User: Which surface of the bacterial ribosome maturation factor RimM does this 69-residue minibinder cover?

Target: MVVMGKVVGAQGIQGWVKVQAFTEYLDSLLDYSTWYVGNEQSWRPLEVLEANVHGGKVLIAKLQGIVDRTAAEKCKGLLIAVPRDSLPEQQEGEYYWSDLIGLSVENLAGEKFGTVDSLLETGANDVLVVKGEGGETLMPFIASVIRQVDLQNKLIRVDWQADYLK

Starting binder: HYYRKYRISDGPGAYRAYYRAAVRRFLELNPRPTPEIELEFARFMRRQKPGISEEDLEEALEMFREARQ

In silico complex, binder last:
Amino acid sequence: MVVMGKVVGAQGIQGWVKVQAFTEYLDSLLDYSTWYVGNEQSWRPLEVLEANVHGGKVLIAKLQGIVDRTAAEKCKGLLIAVPRDSLPEQQEGEYYWSDLIGLSVENLAGEKFGTVDSLLETGANDVLVVKGEGGETLMPFIASVIRQVDLQNKLIRVDWQADYLK
Amino acid sequence: HYYRKYRISDGPGAYRAYYRAAVRRFLELNPRPTPEIELEFARFMRRQKPGISEEDLEEALEMFREARQ
Repeated sequence: MVVMGKVVGAQGIQGWVKVQAFTEYLDSLLDYSTWYVGNEQSWRPLEVLEANVHGGKVLIAKLQGIVDRTAAEKCKGLLIAVPRDSLPEQQEGEYYWSDLIGLSVENLAGEKFGTVDSLLETGANDVLVVKGEGGETLMPFIASVIRQVDLQNKLIRVDWQADYLK
Repeated sequence: HYYRKYRISDGPGAYRAYYRAAVRRFLELNPRPTPEIELEFARFMRRQKPGISEEDLEEALEMFREARQ
């Protein structure tokens, strides 16, 4: 499952929910007719009956089975996900956050840095945060450093030297 | 957790943003770094990319000096 948003409250009295999208474009969630609502331990598939962008900043959605404001408010704080298989195919050099987290990171000499913990967004380029036994290592997410991203083997190959600052 | 695409970039200034982010993250754990730590950080960065812009690296290193005050 790939988390794409979160219910942040109710809209009106007829069971509409307000959704904060985590996607690059607010309306990307509108491409999906089934949303999985819940948490990472338990997902409930709900059909999306209607959905649109409200006020230019937030999504509102009418979900099957959520029929009044009380039911909608009970959804507050729940996550919204879709199956990984339902995502569009990636362009070369483009990756989803969920695909990168947890990948092993090794340099060209086979030295291990650990696994991807997160990415830092700097406005100009992203920075890969890799956590290993000795702490974290930051690397720029750029072509001269990131030489291979192998999602099948869960491996990122980098041109980066080990850091001795401990 | 964001559903967004992260692109491997190759534009000018990529290392400038990285240096500043790396120094900022390091200072979160070491709010008053010694001059020795600054020198080791600079040596590590130069080892990663021998042809780096010294001006860009120096701009980032000023953050260490400001934090020591």

Reply: It covers the strand edge around target Tyr95 and a largely hydrophobic patch including Leu138, Pro140, Phe141, Ile142 and Trp160, bordered by acidic residues. A short binder strand pairs with that edge, while binder helices 1 and 2 lie over the patch. Residues numbered above 69 always belong to the target. All structures and binding effects here are computed from a model of the interface, not measured.

User: What does R47K do?

Reply: Predicted binding is essentially unchanged, so the starting design stays. Binder Arg47, in helix 2, only grazes target Ala162 and Tyr164. Lysine gains a backbone hydrogen bond to Gln161 and a salt bridge with Asp163, but these bring no evident benefit.

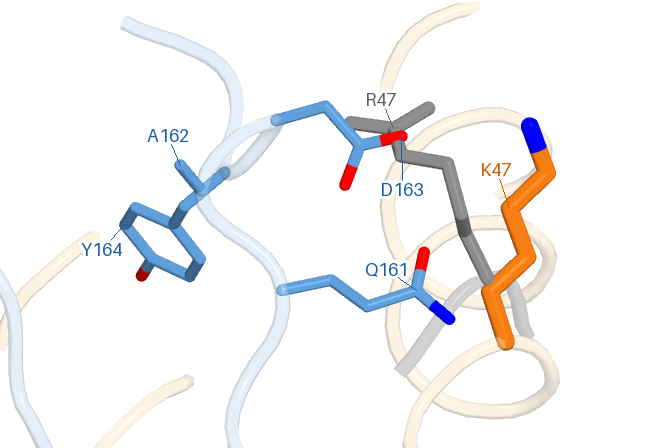
R47K beside target Gln161 and Asp163, with the old side chain gray, the new one orange and target residues blue. In every panel, a dashed line is a polar contact in that particular model; some don't hold up in repeat predictions, and the text doesn't count them.

User: And Y2F/Y3G/I8Q/R25I?

Reply: Predicted affinity decreases. This candidate cannot be placed reliably, so its contacts are unknown. Originally, binder Tyr2 and Tyr3 touch target Phe22, Thr23 and Tyr96, binder Ile8 sits among hydrophobic residues, and binder Arg25 pairs with Glu136. Disturbing any of these could be costly.

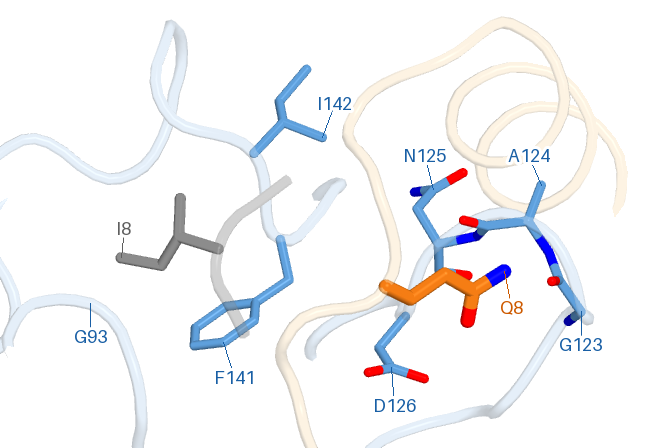
I8Q laid onto the earlier pose, near target Asn125, Phe141 and Ile142.

User: How does Y3G/R7M/Y18F/A22R fare?

Reply: It is a poorer predicted binder, again without a dependable pose. The replacements remove binder Tyr3's ring, the charge binder Arg7 offers Glu94, and the hydroxyl through which binder Tyr18 bonds to the Leu138 backbone. Arginine also adds bulk at binder position 22, beside Leu138. Their effects cannot be separated.

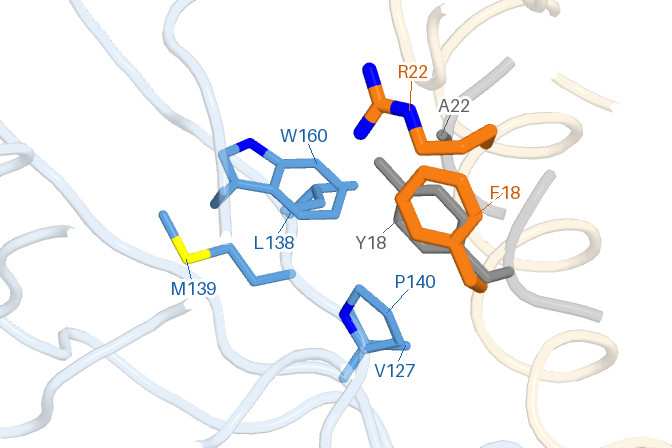
Y18F/A22R near target Leu138, Pro140 and Trp160.

User: What about Y6A?

Reply: The modelled interface improves greatly, making this the best design so far. Tyr6, on the binder strand, lies against target Trp97, Leu119, Glu121 and Asp126 and hydrogen-bonds to Glu121. Alanine keeps the backbone pairing with Tyr95 and touches Asp126 and Phe141. Elsewhere, binder Arg4 reaches Trp97 and binder Arg25 reaches Leu120, though binder Phe44 leaves Trp160 and Asp163. Removing a rigid ring may let the strand settle more comfortably.

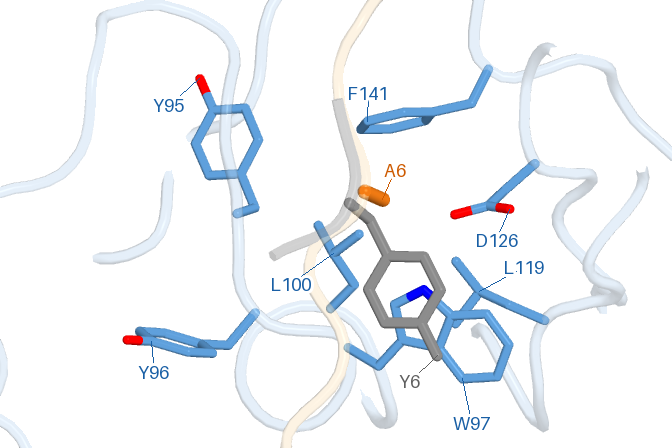
Y6A among target Tyr95, Trp97, Asp126 and Phe141.

User: What happens on adding G11P/Y15W?

Reply: Predicted affinity increases, and both replacements are carried forward. In helix 1, binder Trp15 retains tyrosine's contacts with Pro140, Ile142 and Trp160 and adds Val145, although binder Arg7 loses its salt bridge. Neither glycine nor proline at binder position 11 contacts the target steadily. The larger ring may cover the patch better, and proline may stiffen the loop, but neither effect is isolated.

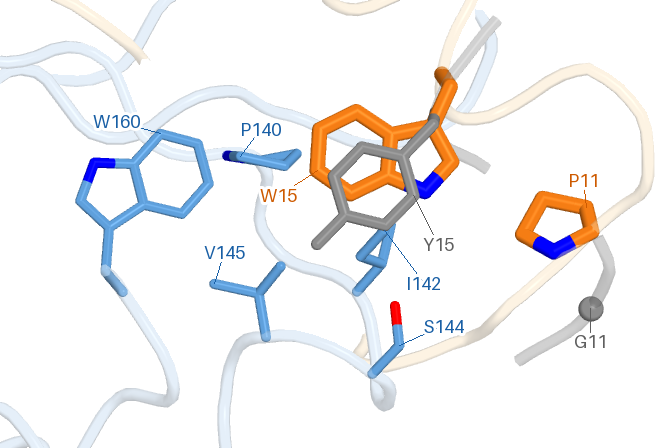
G11P/Y15W with target Pro140, Ile142, Val145 and Trp160.

User: And Y2F/A6Q?

Reply: Predicted binding stays about the same, and the pair is not kept. Binder Phe2 meets target Phe22, whereas tyrosine brushed Trp97 and Ser98. Binder Gln6 preserves alanine's contacts and adds Asn125, suggesting that a flexible side chain can be accommodated here.

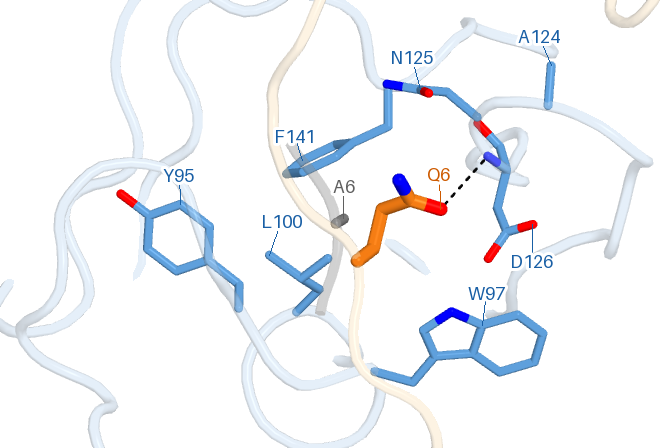
A6Q beside target Tyr95, Asn125, Asp126 and Phe141.

User: What comes of Y2H/S9A/P12A/E36D?

Reply: This candidate is a better predicted binder and becomes the best design so far. In the loop after the strand, binder Ala9 keeps serine's backbone bond with Ala143 and adds one to Asn125. Neighbouring binder Asp10 now hydrogen-bonds to the backbone of Ala143 and Ser144. The other three new residues make no lasting target contact. The loop may be better seated, though no single replacement can take the credit.

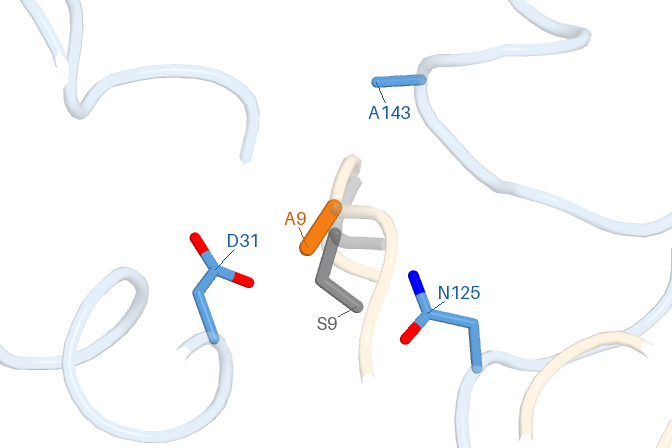
S9A near target Asn125 and Ala143, with the old binder laid onto the new pose.

User: How about R4Q/A9L/R24Q/L29Y?

Reply: Predicted binding is reduced. Binder Gln4 trades arginine's salt bridge with Glu121 for a hydrogen bond, and binder Gln24 loses a faint contact with the same residue. Binder Leu9 keeps the backbone bonds, and binder Tyr29 gains a hydrogen bond to Glu136. Less positive charge near Glu121 is one possible cause.

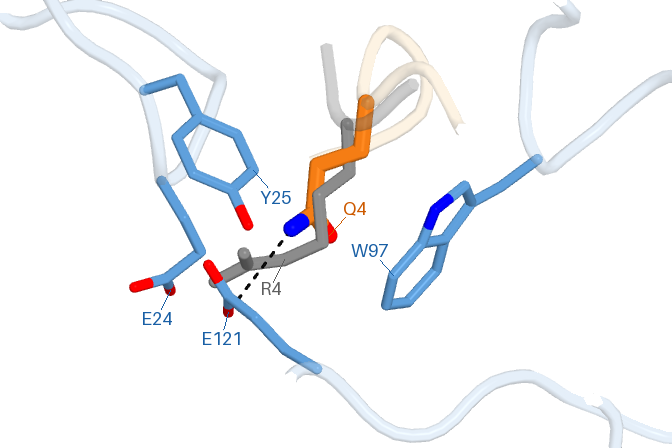
R4Q near target Trp97 and Glu121, with the old binder laid onto the new pose.

User: What does R25Q do alone?

Reply: It is expected to reduce affinity. Binder Arg25, in helix 1, rests on Leu120 and Leu138 and forms a salt bridge with Glu136, despite nearby Lys131. Glutamine retains only the Leu138 contact, so arginine's reach and charge probably both help.

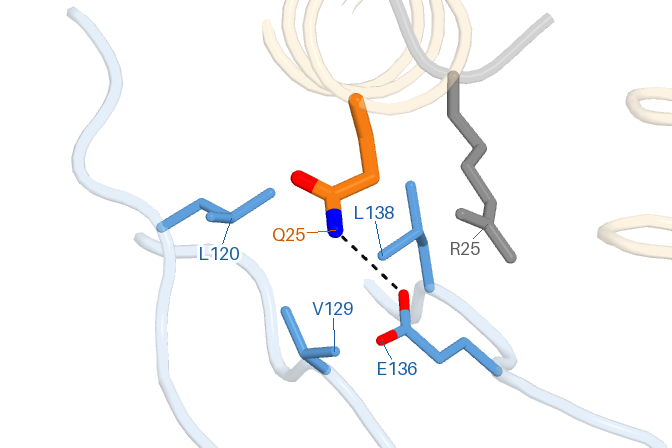
R25Q beside target Leu120, Glu136 and Leu138.

User: And D10F/W15M?

Reply: The modelled interface deteriorates sharply. Binder Phe10 still touches Ala143 but cannot make aspartate's hydrogen bonds to Ala143 and Ser144. Binder Met15 merely skims Pro140 and Ile142, giving up tryptophan's contacts with Val145 and Trp160. Lost polar anchoring and lost hydrophobic cover could each contribute.

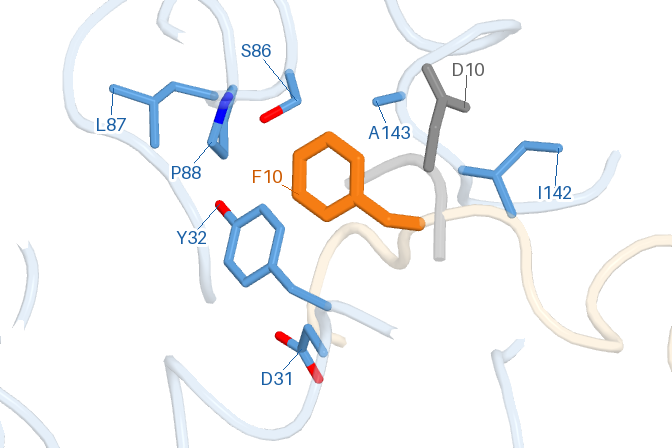
D10F near target Ile142 and Ala143.

User: What is the result of K5N/I8Y/Y18M/Q48N?

Reply: Predicted affinity decreases greatly. Binder Met18 loses tyrosine's hydrogen bond to Leu138 and its contacts with Met139 and Trp160. The shorter binder Asn48 drops bonds to Glu136 and Trp160. Binder Asn5 leaves Tyr95 for Gln90 and Glu94, while binder Tyr8 keeps isoleucine's neighbours. The losses in the helices are plausible causes, though not isolated here.

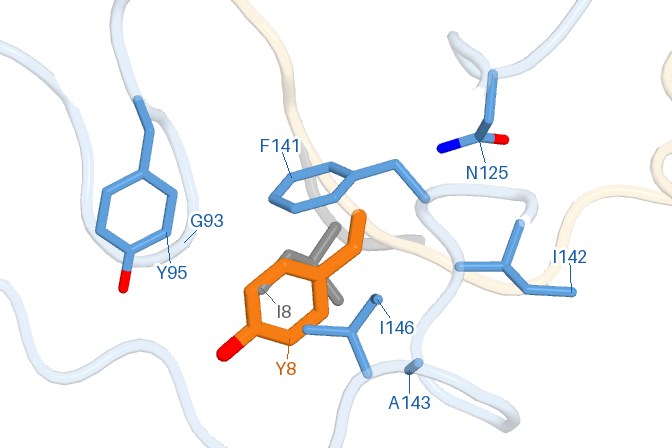
I8Y among target Tyr95, Phe141 and Ile146, with the old binder laid onto the new pose.

User: And R7E/Y18E/A22Q/F44L?

Reply: This is a far poorer predicted binder, with no trustworthy placement. In the earlier pose, binder Glu7 would face acidic Glu94, and binder Glu18 would put a charge on the hydrophobic patch, both probably unfavorable. Binder Ala22 and Phe44 previously had only glancing contact with Leu138.

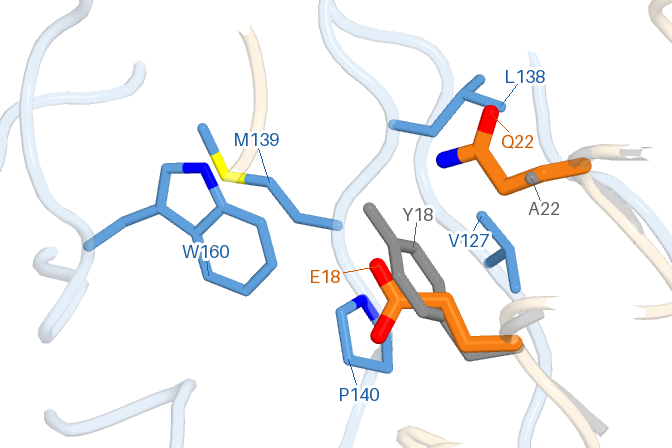
Y18E/A22Q laid onto the earlier pose, near target Val127, Leu138 and Trp160.

User: How does A6F/A9G/P11G/K49E compare?

Reply: Predicted binding is strongly reduced. Binder Phe6 returns a ring to Trp97 and Leu119, and binder Arg4 loses its backbone bond and packing with Trp97. The binder's new glycines loosen contact with Asn125, while binder Glu49 touches Trp160 as lysine did. Aromatic crowding would agree with Y6A, but a floppier loop could also matter.

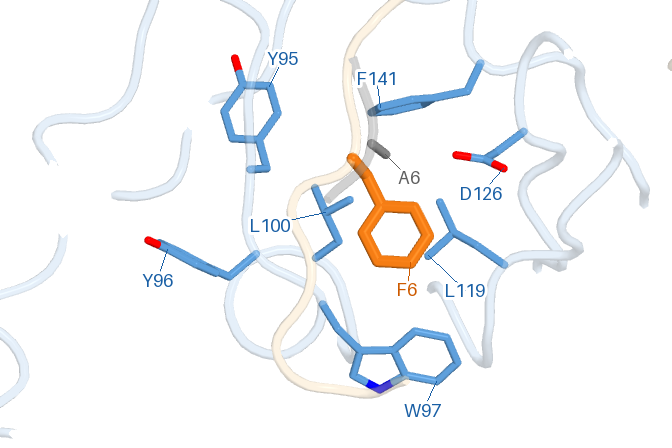
A6F beside target Trp97, Leu119 and Asp126, with the old binder laid onto the new pose.

User: What about Y18V?

Reply: Predicted affinity falls steeply. Binder Tyr18 spans Val127, Leu138, Met139, Pro140 and Trp160 and hydrogen-bonds to the Leu138 backbone. Valine reaches only Pro140, and binder hydrogen bonds to Asn125 disappear too. This suggests that tyrosine both fills the patch and positions the rest of the binder.

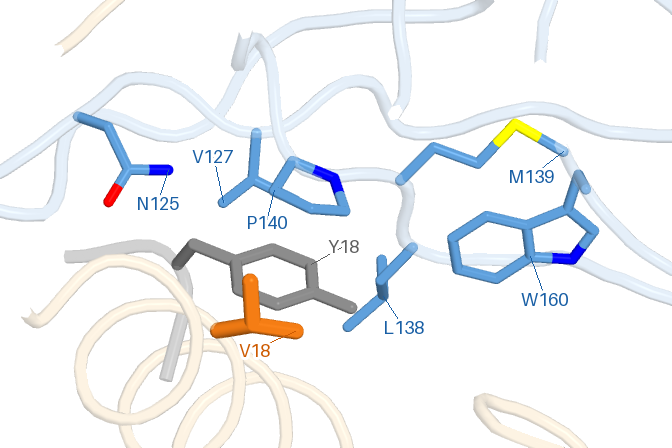
Y18V among target Val127, Leu138, Pro140 and Trp160.

User: And A22H/R24G?

Reply: The modelled interface deteriorates markedly. Binder His22 presses on Leu138, which alanine hardly reached, and binder Gly24 loses a marginal contact with Glu121. Binder Arg7 and Ala9 lose their bonds to Asn125. The local contacts explain little; histidine might displace helix 1, or glycine might destabilize it.

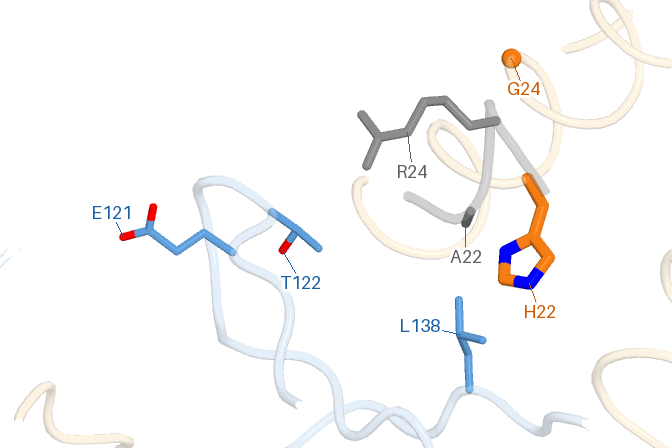
A22H/R24G near target Glu121, Thr122 and Leu138.

User: What follows from R7H/R25N?

Reply: The pair is expected to reduce affinity substantially. Binder His7 gains a hydrogen bond to Glu94 but loses the backbone bond to Asn125, as does binder Ala9. Binder Asn25 bonds to the Leu138 backbone but gives up Leu120 and the Glu136 salt bridge. That resembles R25Q and probably accounts for part of the decline.

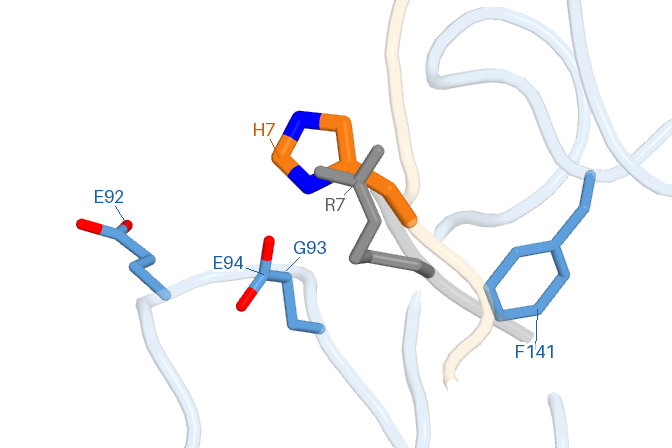
R7H beside target Gly93 and Glu94, with the old binder laid onto the new pose.

User: What does Y18M do by itself?

Reply: It gives a much poorer predicted binder, whose position on the target is uncertain. Methionine is hydrophobic but lacks tyrosine's flat ring and hydroxyl, so hydrophobicity alone appears insufficient here.

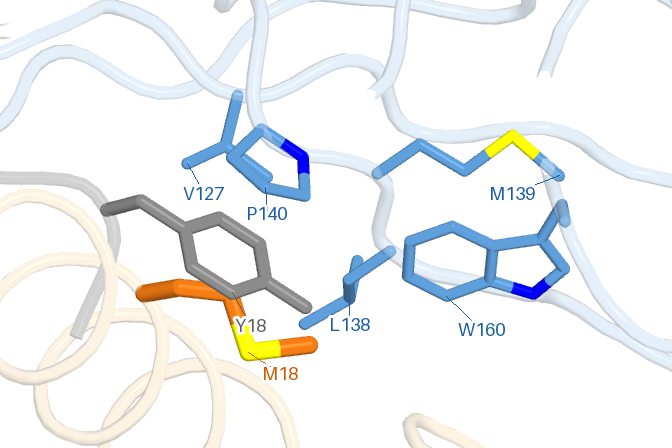
Y18M with target Leu138, Met139, Pro140 and Trp160.

User: And K5E?

Reply: Predicted binding is reduced. Lys5, on the binder strand, lies along Tyr95 and Tyr96. Glutamate keeps Tyr96 and bonds to Gln90, but sits near Glu94, which probably repels it. Binder Asp10 also loses its bonds to Ser144.

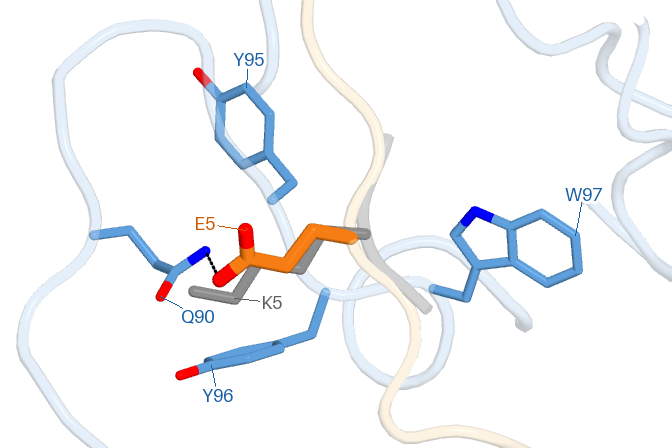
K5E near target Gln90, Tyr95 and Tyr96, with the old binder laid onto the new pose.

User: How about A6W/R7S?

Reply: The modelled interface deteriorates, and the binder shifts. Binder Trp6 abandons the backbone pairing with Tyr95 and meets Gln90 and Ala143, while binder Ser7 loses Glu94 and only brushes Asn125. Binder Ile8 also leaves Tyr95. A large ring may again fit poorly, although serine's share is unknown.

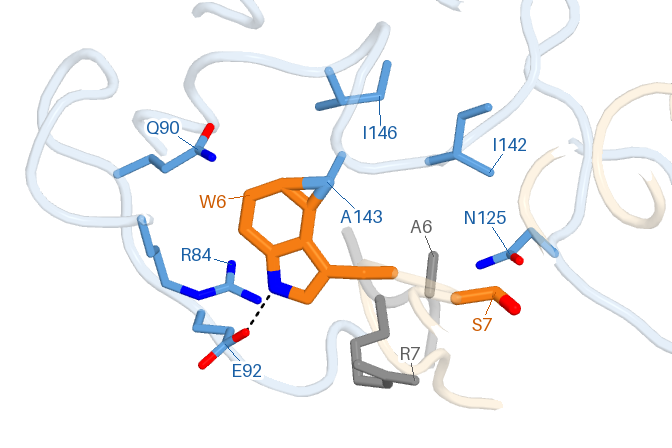
A6W/R7S near target Gln90, Asn125 and Ala143, with the old binder laid onto the new pose.

User: Which design is best overall?

Reply: The one carrying Y2H/Y6A/S9A/G11P/P12A/Y15W/E36D. It is a far better predicted binder than the start, with a confidently modelled interface.

Final binder: HHYRKARIADPAGAWRAYYRAAVRRFLELNPRPTPDIELEFARFMRRQKPGISEEDLEEALEMFREARQ

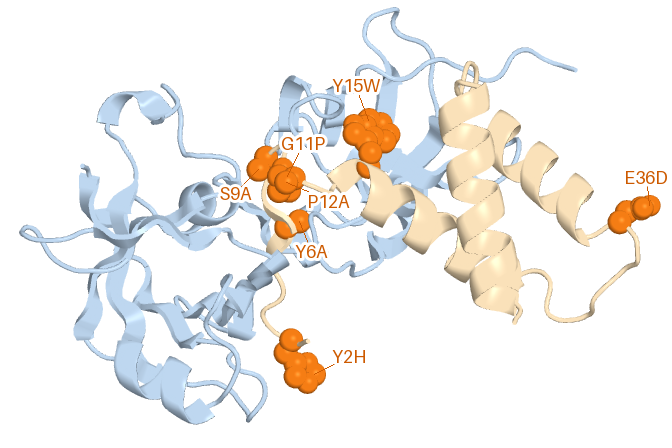
The final complex, with the target pale blue, the binder pale orange and side chains that differ from the start as orange spheres.

User: What does this target want from a binder?

Reply: The predictions favor a binder segment whose backbone pairs with target Trp97, Tyr95 and Gly93. Along it, they favor binder Arg4 near Glu121, Lys5 against the target's tyrosines, a hydrophobic Ile8, and a small residue at position 6, where glutamine also seems tolerated. In the following loop, binder Ala9, Asp10 and Pro11 engage Asn125, Ala143 and Ser144.

Over the hydrophobic patch, they favor large aromatics: binder Trp15 and especially Tyr18, with its hydrogen bond to the Leu138 backbone. At the rim, binder Arg25 supplies a long, positive side chain for Glu136, and binder Gln48 an amide for the target backbone.

They argue against aromatic rings at binder position 6, negative charge at 5, and shorter, neutral residues at 25, and against replacing Tyr18. Those four positions have support from single replacements. The other preferences, including caution about bulk at 22 and glycine in the loop or helix 1, rest on contacts and combined replacements and are less certain.